# Optimizing a Minibinder Against a PilZ Domain-Containing Protein

## Starting design

The target is a PilZ domain-containing protein from Pseudomonadota; many PilZ domains sense the bacterial messenger cyclic di-GMP. The binder is a 70-residue, mostly helical minibinder. All structures and rankings here are computed by a structure prediction model, and no experiment has tested them.

Target sequence: MGEEVFGDNGAAPAADPASADRRVRQRFVARRHGQICFWALTAGQRIALNDLSLEGFSAAFERPPQAEFEVVLQREGVPDEIGATAVVVNQVPGPTGPASGCRFVRLSQDNADRLQEWLVAHVIMSATVRITERDALLIVQGRSLV

Starting binder sequence: MSKKKIIELADKLAKAKTREEMKKYRSQLVEIYKKAPNKDEVVKIIRDYQDEQGDNPLIPSLLVILRKLQ

Backbone model:
């Protein structure tokens, strides 16, 4: 099984198979047991994320950024932050209405590694059954366990 | 290095309030792991701590880091 690639386009994954490989990326709901787990700090605002992946996130910006923007990602209970540059690429559905789908355009390797650690831990903590770090890593990287 | 010390550092890591505390205790646990004659035992001790203590994101993140060192 190859990488499950869902592009940053918010279109339904199954509606356009050729485009689905490029537009849809595995994204992880940025909540656990109803609690927000991740935020973006940008332009002096702290905005809860709707979802997060290795390649981007979505959030309900009051005014979506129109160019590349600096973002600092934060995770509940973690005294660390991840800096990146992102761009809005589409509008996607969100729990409070339309949200901006964003893609990272610059993310250092060190920060990408830390983001992976955050997502793997999030997947482990969110799983209804115990899963290993290896299995969670495969999930975060978009690989199937089966 | 003893099981008691590993648990003490894991607890300090789990309770870290600053980036410096987090990096300090994580670094010490990574060094213990690297020098351990039985690396699986270190991982087991940390996993048992995680199972007993519940929801803390810093311990699963440590386990991810240790897996990269295998």
């Amino acid at each position: 099984m190859g990488e499950e690639v869902f592009g940053d386009n918010g279109a339904a994954p199954a509606a356009d198979p050729a485009s689905a490989d490029r537009r849809v990326r595995q994204r992880f709901v940025a909540r656990r047991h109803g609690q927000i787990c991740f935020w973006a700090l940008t332009a002096g605002q702290r905005i809860a994320l709707n979802d997060l992946s290795l390649e981007g996130f979505s959030a309900a910006f009051e005014r979506p950024p129109q160019a590349e923007f600096e973002v600092v990602l934060q995770r509940e209970g973690v005294p660390d932050e991840i800096g990146a540059t992102a761009v809005v690429v589409n509008q996607v559905p969100g729990p409070t209405g339309p949200a901006s789908g964003c893609r990272f355009v610059r993310l250092s390797q060190d920060n990408a590694d830390r983001l992976q650690e955050w997502l793997v831990a999030h997947v482990i903590m969110s799983a209804t059954v115990r899963i290993t770090e290896r299995d969670a890593l495969l999930i975060v990287q978009g690989r199937s366990l089966v | 290095m003893s099981k008691k010390k590993i648990i003490e550092l894991a607890d300090k890591l789990a309770k870290a309030k600053t980036r410096e505390e987090m990096k300090k205790y994580r670094s010490q646990l990574v060094e213990i792991y690297k020098k351990a004659p039985n690396k699986d035992e270190v991982v087991k001790i940390i996993r048992d701590y995680q199972d007993e203590q519940g929801d803390n994101p810093l311990i699963p993140s440590l386990l991810v880091i240790l897996r990269k060192l295998q």

In the modelled complex, the binder uses three helices and a loop. Binder helix 4 supplies most of the nonpolar contact. P57 and L58 lie against the target loop G77, V78 and P79, with P57 also reaching target R75 and M125. Further along, P60 packs on target A121 and M125, V64 on V120 and E133, I65 on E117, and L63 and R67 on E133.

Charged residues surround this nonpolar strip. On binder helix 2, R19 pairs with target D80 and R26 with target E117, while M22 packs on P79 and D80. On binder helix 3, R47 pairs with target E133 and D51 with target R130. In the loop before helix 4, D55 pairs with target R32.

Each mutant below is compared with the running best, which is replaced only when a mutant ranks above it.

## Y33F and Q50R

With Y33F and Q50R, the binder is predicted to bind the target more tightly, and both swaps are carried forward. F33, on helix 2, has no steady target contact, and neither did Y33. On helix 3, Q50 only grazes target I124, whereas R50 comes near target R130, a like charge that should not help by itself. The clearer gains are elsewhere: binder S61 now hydrogen-bonds to target R75 and E117 and packs on E117. These new bonds may account for the improvement, but the two swaps arrive together, so neither can be credited alone.

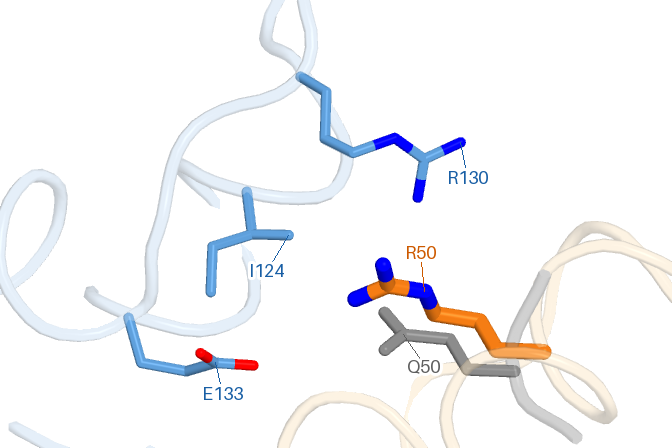
Close-up of Q50R, with the old side chain in gray, the new one in orange and target residues I124, R130 and E133 in blue. These views use one predicted model apiece and draw its polar contacts as dashes; a bond that most other predictions lack is treated as absent in the text.

## L58T and L63A

Predicted affinity of the binder for the target following L58T and L63A, with the running best as reference, decreases by a wide margin. Both swaps are dropped. L58 packs on target V78 and P79, and L63 packs on target E133. The mutant yields no binding arrangement that the model trusts, so its new contacts cannot be read. Both swaps shorten a nonpolar side chain on helix 4, and T58 also adds polarity, so lost nonpolar contact is a likely cause. The pair does not show which swap matters more.

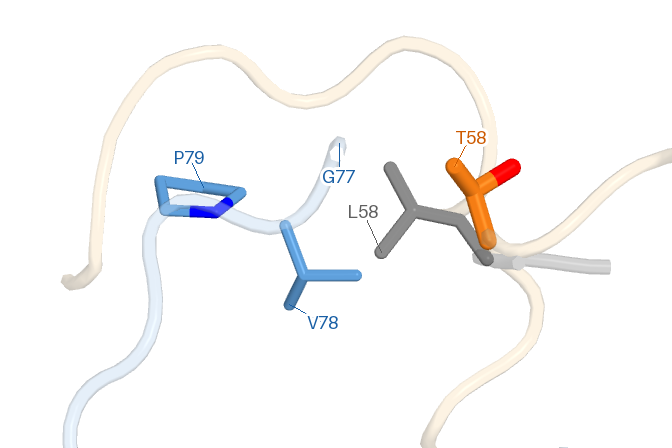
Close-up of L58T, with target residues G77, V78 and P79.

## R19P and L58E

Computed scoring of R19P and L58E against the target places the mutant below the running best, and neither swap is kept. R19 holds a salt bridge with target D80. P19 still packs on P79 and D80, but it has no charge with which to pair. E58 gives up the leucine's packing on V78 and P79 for a salt bridge with target R114.

Other contacts shift too. N56 gains a hydrogen bond to the backbone of target G77 and D55 packs on M125, while S61 loses its bond to E117 and V64 its packing there. One new salt bridge apparently does not repay the lost charge pair and nonpolar contact, though the two swaps cannot be separated.

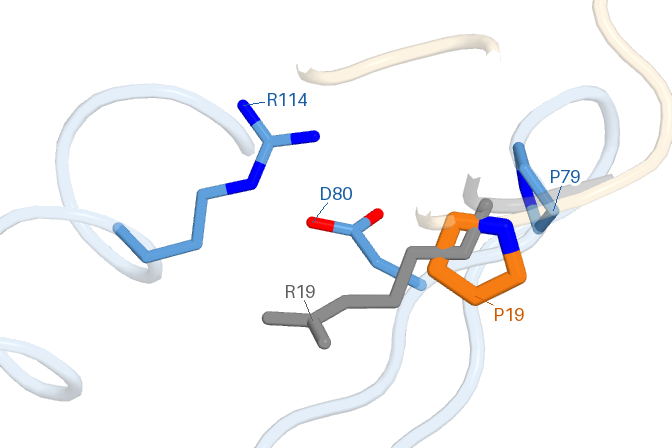
Close-up of R19P, with target residues P79, D80 and R114.

## I46V

Here is the takeaway for I46V: predicted binding deteriorates, and I46 stays. This helix 3 residue has no steady contact with the target as either isoleucine or valine. Valine is slightly smaller and equally nonpolar, so any effect is probably indirect, perhaps through the binder's own packing. The interface contacts do not explain the result.

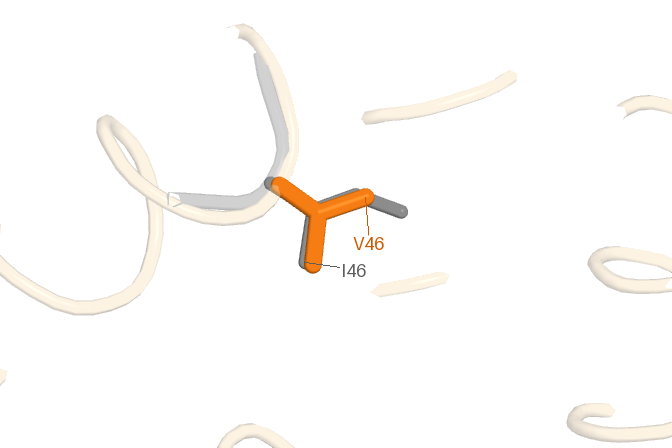
Close-up of I46V, where no target residue is close enough to be drawn.

## R26Y and P57T

As for R26Y and P57T on this binder, the mutant is predicted to bind the target much more loosely, and the running best is unchanged. R26, on helix 2, forms a salt bridge with target E117. P57, at the start of helix 4, packs on G77, V78 and M125, and its backbone hydrogen-bonds to target R75. The model finds no dependable pose for the mutant, so the fate of these contacts is unknown. Tyrosine cannot replace arginine's positive charge opposite E117, and threonine is more polar than proline. Either change could contribute.

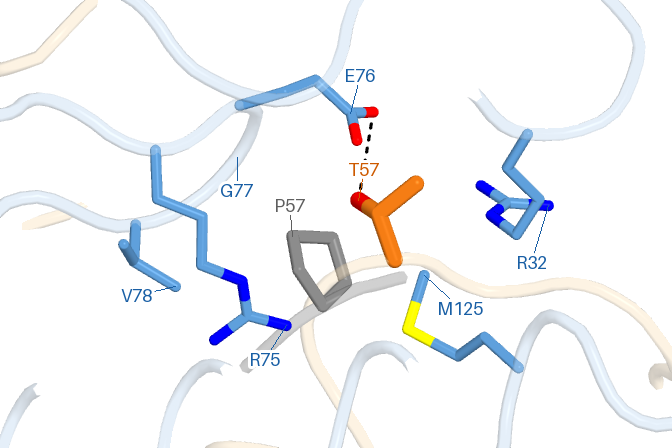
Close-up of P57T, with target residues R32, R75, E76, G77, V78 and M125.

## R26H and L63R

With R26H and L63R, the binder is predicted to bind the target far less tightly, and both swaps are set aside. Before the change, R26 pairs with target E117 and L63 packs on target E133. R63 might be expected to pair with E133, but the model gives no reliable placement in which to look for that contact. Histidine is a weaker positive partner than arginine, which may cost something at E117. With two swaps at once, the cause stays open.

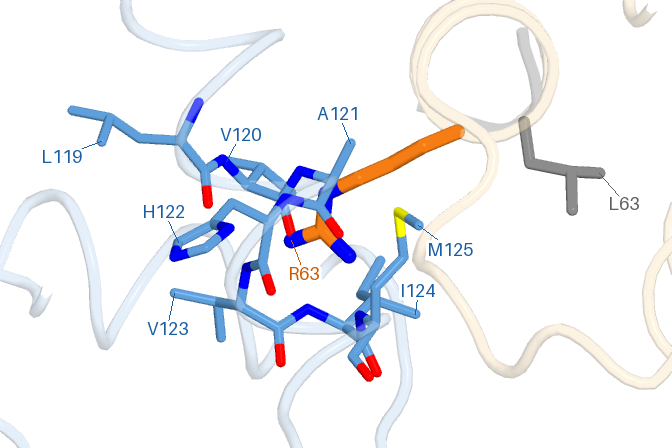
Close-up of L63R, with the variant laid onto the earlier design's pose and target residues L119 to M125 drawn.

## R47H

Predicted affinity of the binder for the target following R47H, with the running best as reference, increases. H47 is carried forward. On helix 3, R47 makes a salt bridge with target E133; H47 replaces it with a hydrogen bond to the same residue. Position 47 therefore keeps its polar partner with a smaller, less strongly charged side chain. A salt bridge traded for a hydrogen bond does not obviously favor binding, so the contacts alone leave the gain unexplained.

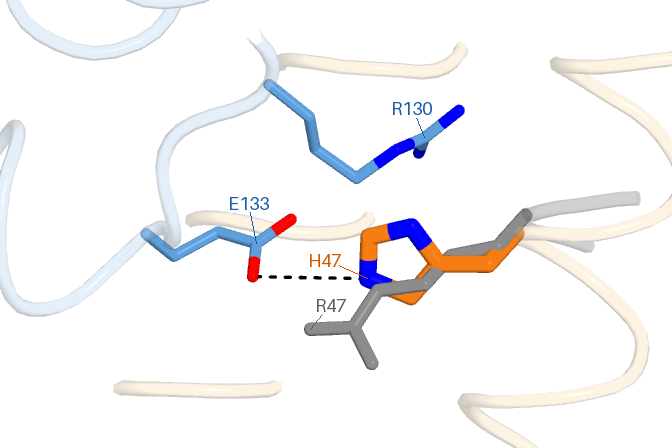
Close-up of R47H, with target residues R130 and E133.

## R19H and L58F

Computed scoring of R19H and L58F against the target places the mutant far below the running best, which stands. R19 pairs with target D80, and L58 packs on V78 and P79. The mutant's interface is too uncertain to interpret. Phenylalanine is nonpolar like leucine but bulkier, so it may not fit the same space, while histidine is a less dependable positive charge opposite D80. The result does not say which swap does the damage.

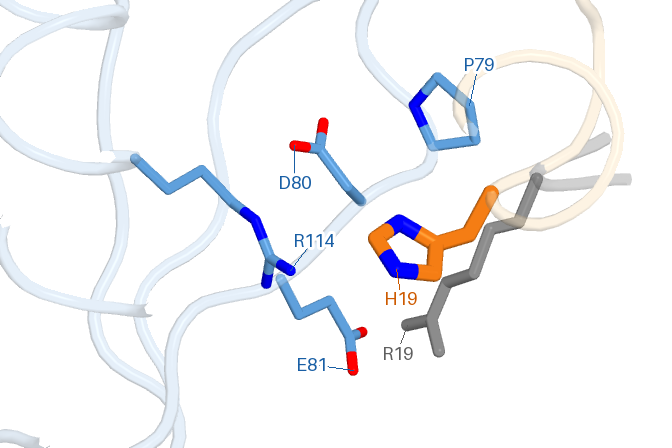
Close-up of R19H, with target residues P79, D80, E81 and R114.

## R50M

Here is the takeaway for R50M: predicted binding deteriorates sharply, and R50 is retained. Arginine lies near the like-charged target R130, so an uncharged side chain might seem an easy improvement. Yet M50 finds no steady contact of its own, and two hydrogen bonds disappear elsewhere: the P57 backbone bond to target R75 and the S61 bond to target E117. Their loss fits the drop, although the contacts do not show how position 50 influences them.

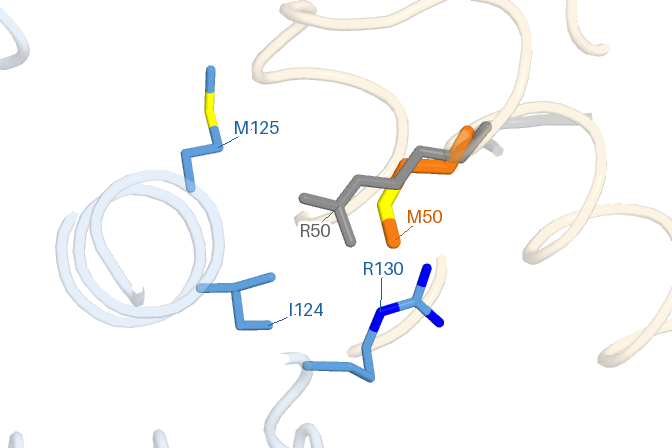
Close-up of R50M, with target residues I124, M125 and R130.

## V64T

As for V64T on this binder, the mutant is predicted to bind the target much more loosely, and V64 stays. V64, on helix 4, packs on target E117, V120 and A121. T64 only grazes E117, V120 and E133. Threonine is close to valine in size but carries a polar hydroxyl, which probably suits this largely nonpolar patch poorly. Nearby, P57 gains packing on R75 but loses its backbone hydrogen bond there, P60 no longer packs on M125, and S61 loses its bond to R75.

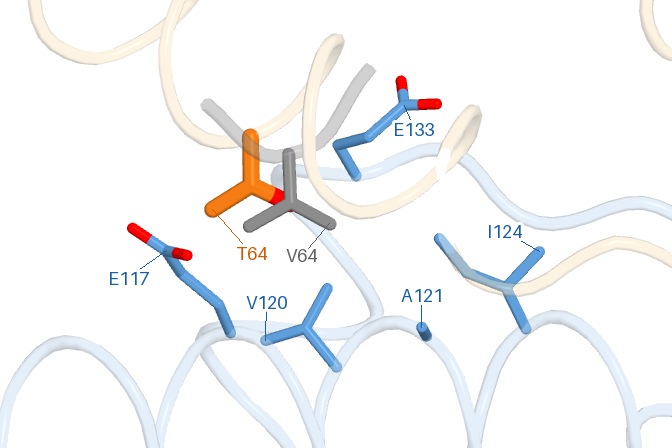
Close-up of V64T, with target residues E117, V120, A121, I124 and E133.

## P57L

With P57L, the binder is predicted to bind the target far less tightly, and P57 is kept. The proline packs on target G77, V78 and M125 while its backbone bonds to R75. Leucine is also nonpolar, so a lack of greasy surface is not the obvious problem. Its larger, more flexible side chain may disturb the close fit at the start of helix 4, but the model offers no trustworthy pose to confirm this. Unlike the earlier P57T mutant, this one tests position 57 alone.

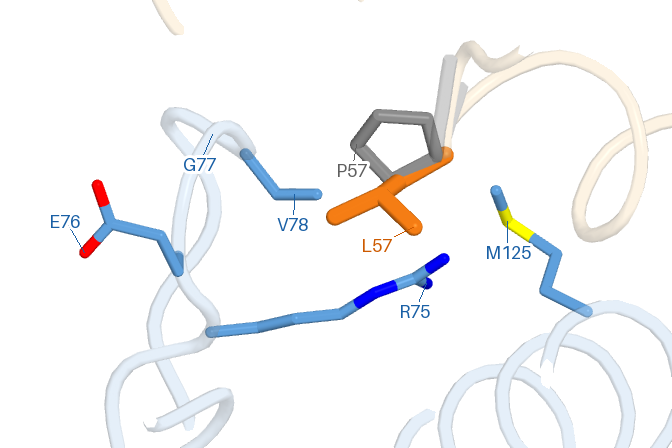
Close-up of P57L, with target residues R75, E76, G77, V78 and M125.

## H47N

Predicted affinity of the binder for the target following H47N, with the running best as reference, decreases, so H47 remains. The histidine hydrogen-bonds to target E133. N47 loses that bond and makes only slight contact with target R130. Asparagine is polar too, but smaller, and may not reach E133 as well.

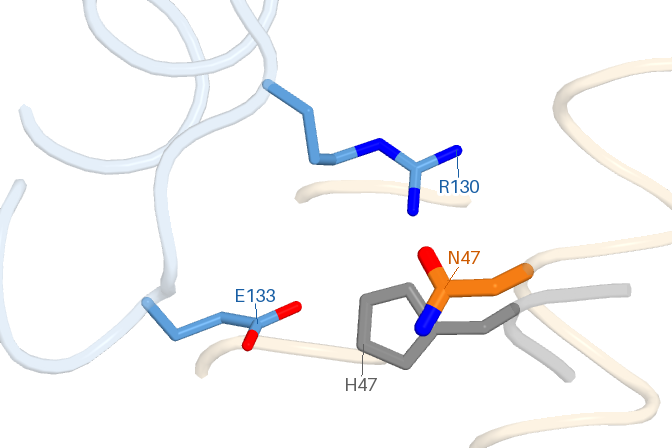
Close-up of H47N, with target residues R130 and E133.

## K68Y

Computed scoring of K68Y against the target places the mutant level with the running best, and K68 is retained. K68, near the end of helix 4, makes only slight contact with target D113 and Q116. Y68 hydrogen-bonds to Q116 and packs on L137. These contacts look richer, but they bring no predicted gain, perhaps because this edge of the interface contributes little.

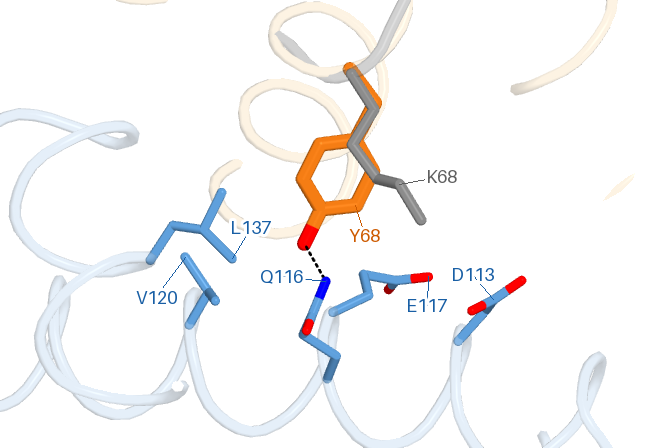
Close-up of K68Y, with target residues D113, Q116, E117, V120 and L137.

## K68F

Here is the takeaway for K68F: predicted binding holds steady, and K68 again stays. F68 packs on target V120 and L137, as a nonpolar aromatic ring plausibly would. At the same time, P60 stops packing on target A121. That loss may offset the new contact.

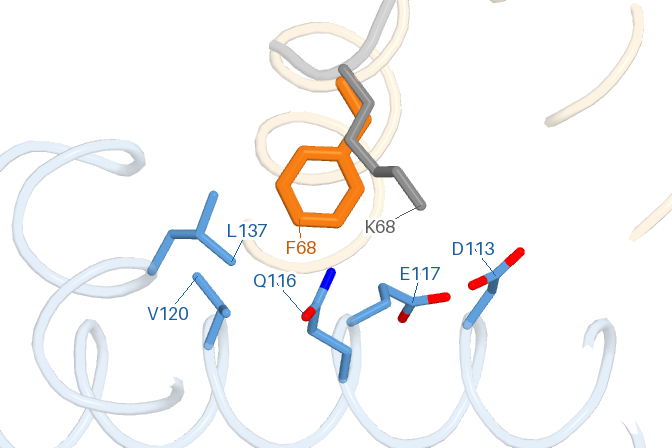
Close-up of K68F, with target residues D113, Q116, E117, V120 and L137.

## T18I

As for T18I on this binder, the mutant is predicted to bind the target more loosely, and T18 stays. This loop residue touches target P79 only lightly, whether it is threonine or isoleucine. The added nonpolar bulk wins no firmer contact, and nothing in the interface accounts for the decline.

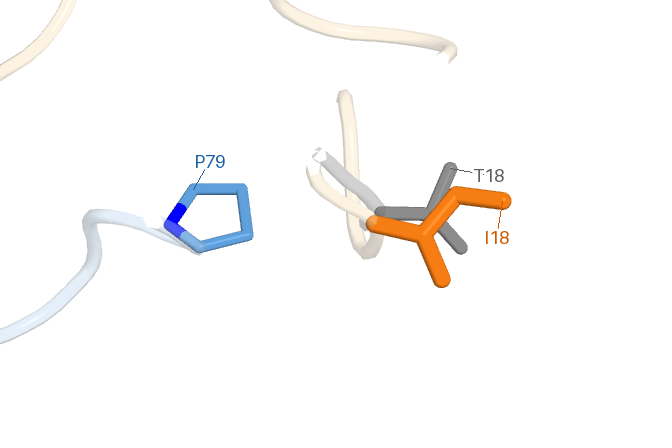
Close-up of T18I, with target residue P79.

## R50Y

With R50Y, the binder is predicted to bind the target less tightly, and R50 stays. Y50 moves away from the like charge of target R130 but only skims I124 and M125. P57 gains packing on R75 while losing its backbone hydrogen bond to it, P60 loses its packing on M125, and S61 loses its bond to R75. The aromatic ring's slight contacts probably do not make up for these losses.

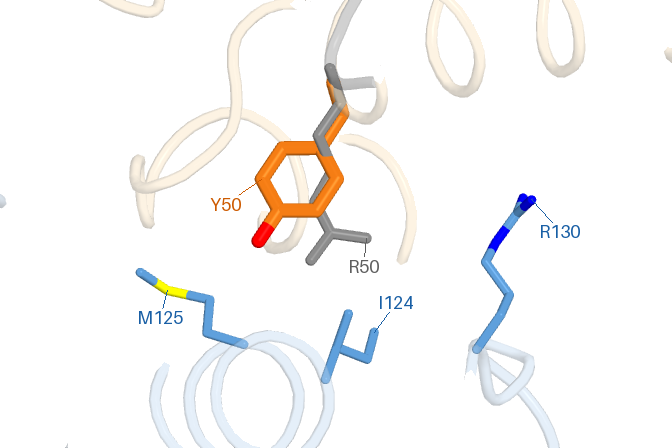
Close-up of R50Y, with target residues I124, M125 and R130.

## R50F and L63Y

Predicted affinity of the binder for the target following R50F and L63Y, with the running best as reference, decreases by a wide margin. Neither swap is kept. F50 scarcely meets target M125, while Y63 still packs on target E133 as L63 does. S61 loses both its hydrogen bond to E117 and its packing there, which may explain part of the drop. The pair leaves the share of each swap unresolved.

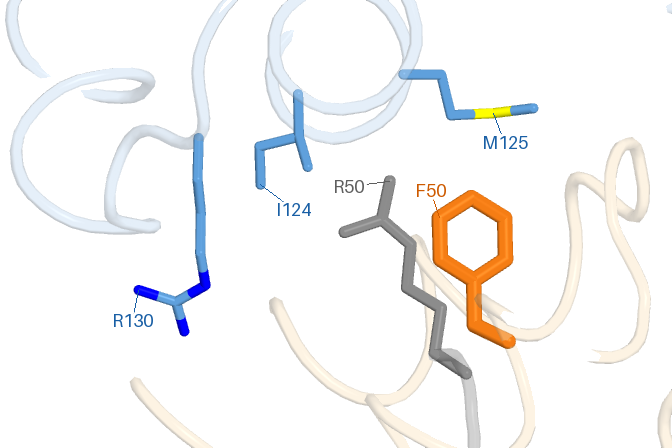
Close-up of R50F, with target residues I124, M125 and R130.

## P60V

Computed scoring of P60V against the target places the mutant above the running best, and V60 is carried forward. On helix 4, P60 packs on target A121 and M125. V60 keeps both contacts and adds I124. All three target residues are nonpolar, so the wider nonpolar contact is a reasonable explanation for the gain.

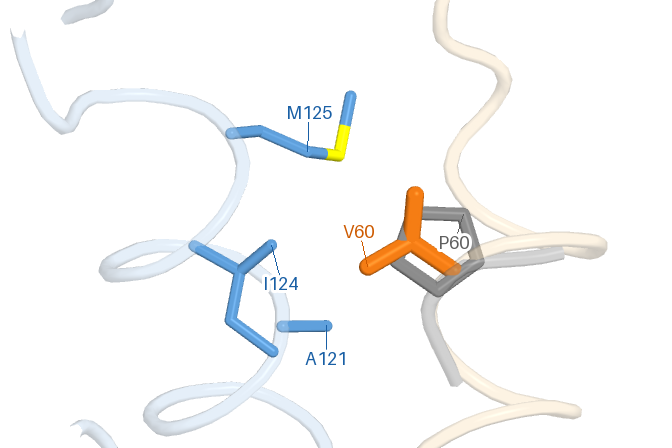
Close-up of P60V, with target residues A121, I124 and M125.

## The best design

The overall best design carries Y33F, R47H, Q50R and P60V, and it ranks far above the starting design in the predictions.

Best binder sequence: MSKKKIIELADKLAKAKTREEMKKYRSQLVEIFKKAPNKDEVVKIIHDYRDEQGDNPLIVSLLVILRKLQ

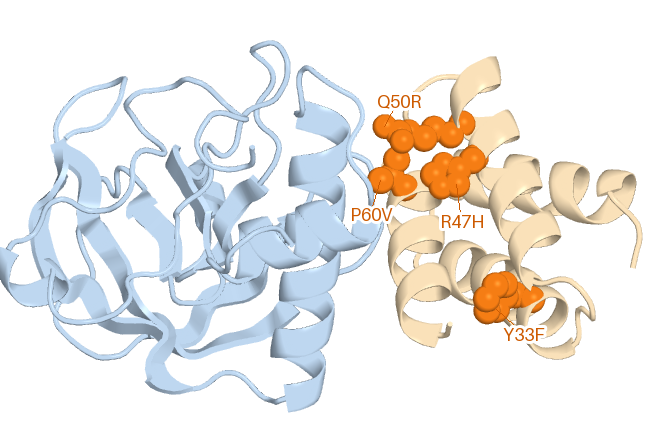
The whole final complex, with the target in pale blue, the binder in pale orange and the side chains that differ from the start as orange spheres.

## What this target wants from a binder

The predictions favor a nonpolar strip on binder helix 4, facing the target's V78 and P79 loop and its helix from E117 to M125. Position 60 does better with valine than with proline. Position 64 also favors valine, since the similarly sized but polar threonine ranks far lower. Proline is the best residue tried at 57: leucine alone fails badly there, and threonine fails alongside another swap.

Leucine is the safest choice at 58 and 63, with less certainty. Threonine, glutamate and phenylalanine at 58, and alanine, arginine and tyrosine at 63, all rank lower, but always in paired swaps.

Around the strip, polar partners should match the target's charges. Histidine at 47, bonded to target E133, outranks both arginine and asparagine. Arginine at 19 faces D80 and arginine at 26 faces E117; their replacements all do worse, again only in pairs. D51 and D55 pair with target R130 and R32 but are never varied, so their importance is untested.

Position 50 calls for caution. Arginine outranks methionine and tyrosine in single swaps, despite sitting near the like-charged R130, so removing an apparent charge clash is not automatically an improvement. Direct contacts are an incomplete guide elsewhere too: extra ones at 68 bring no predicted gain, while changes at 18 and 46 lower the ranking with little or no change at the interface.

For this target, the predictions favor keeping the helix 4 strip nonpolar and closely fitted, preserving the polar contacts around it, and avoiding polar or poorly fitting replacements within it.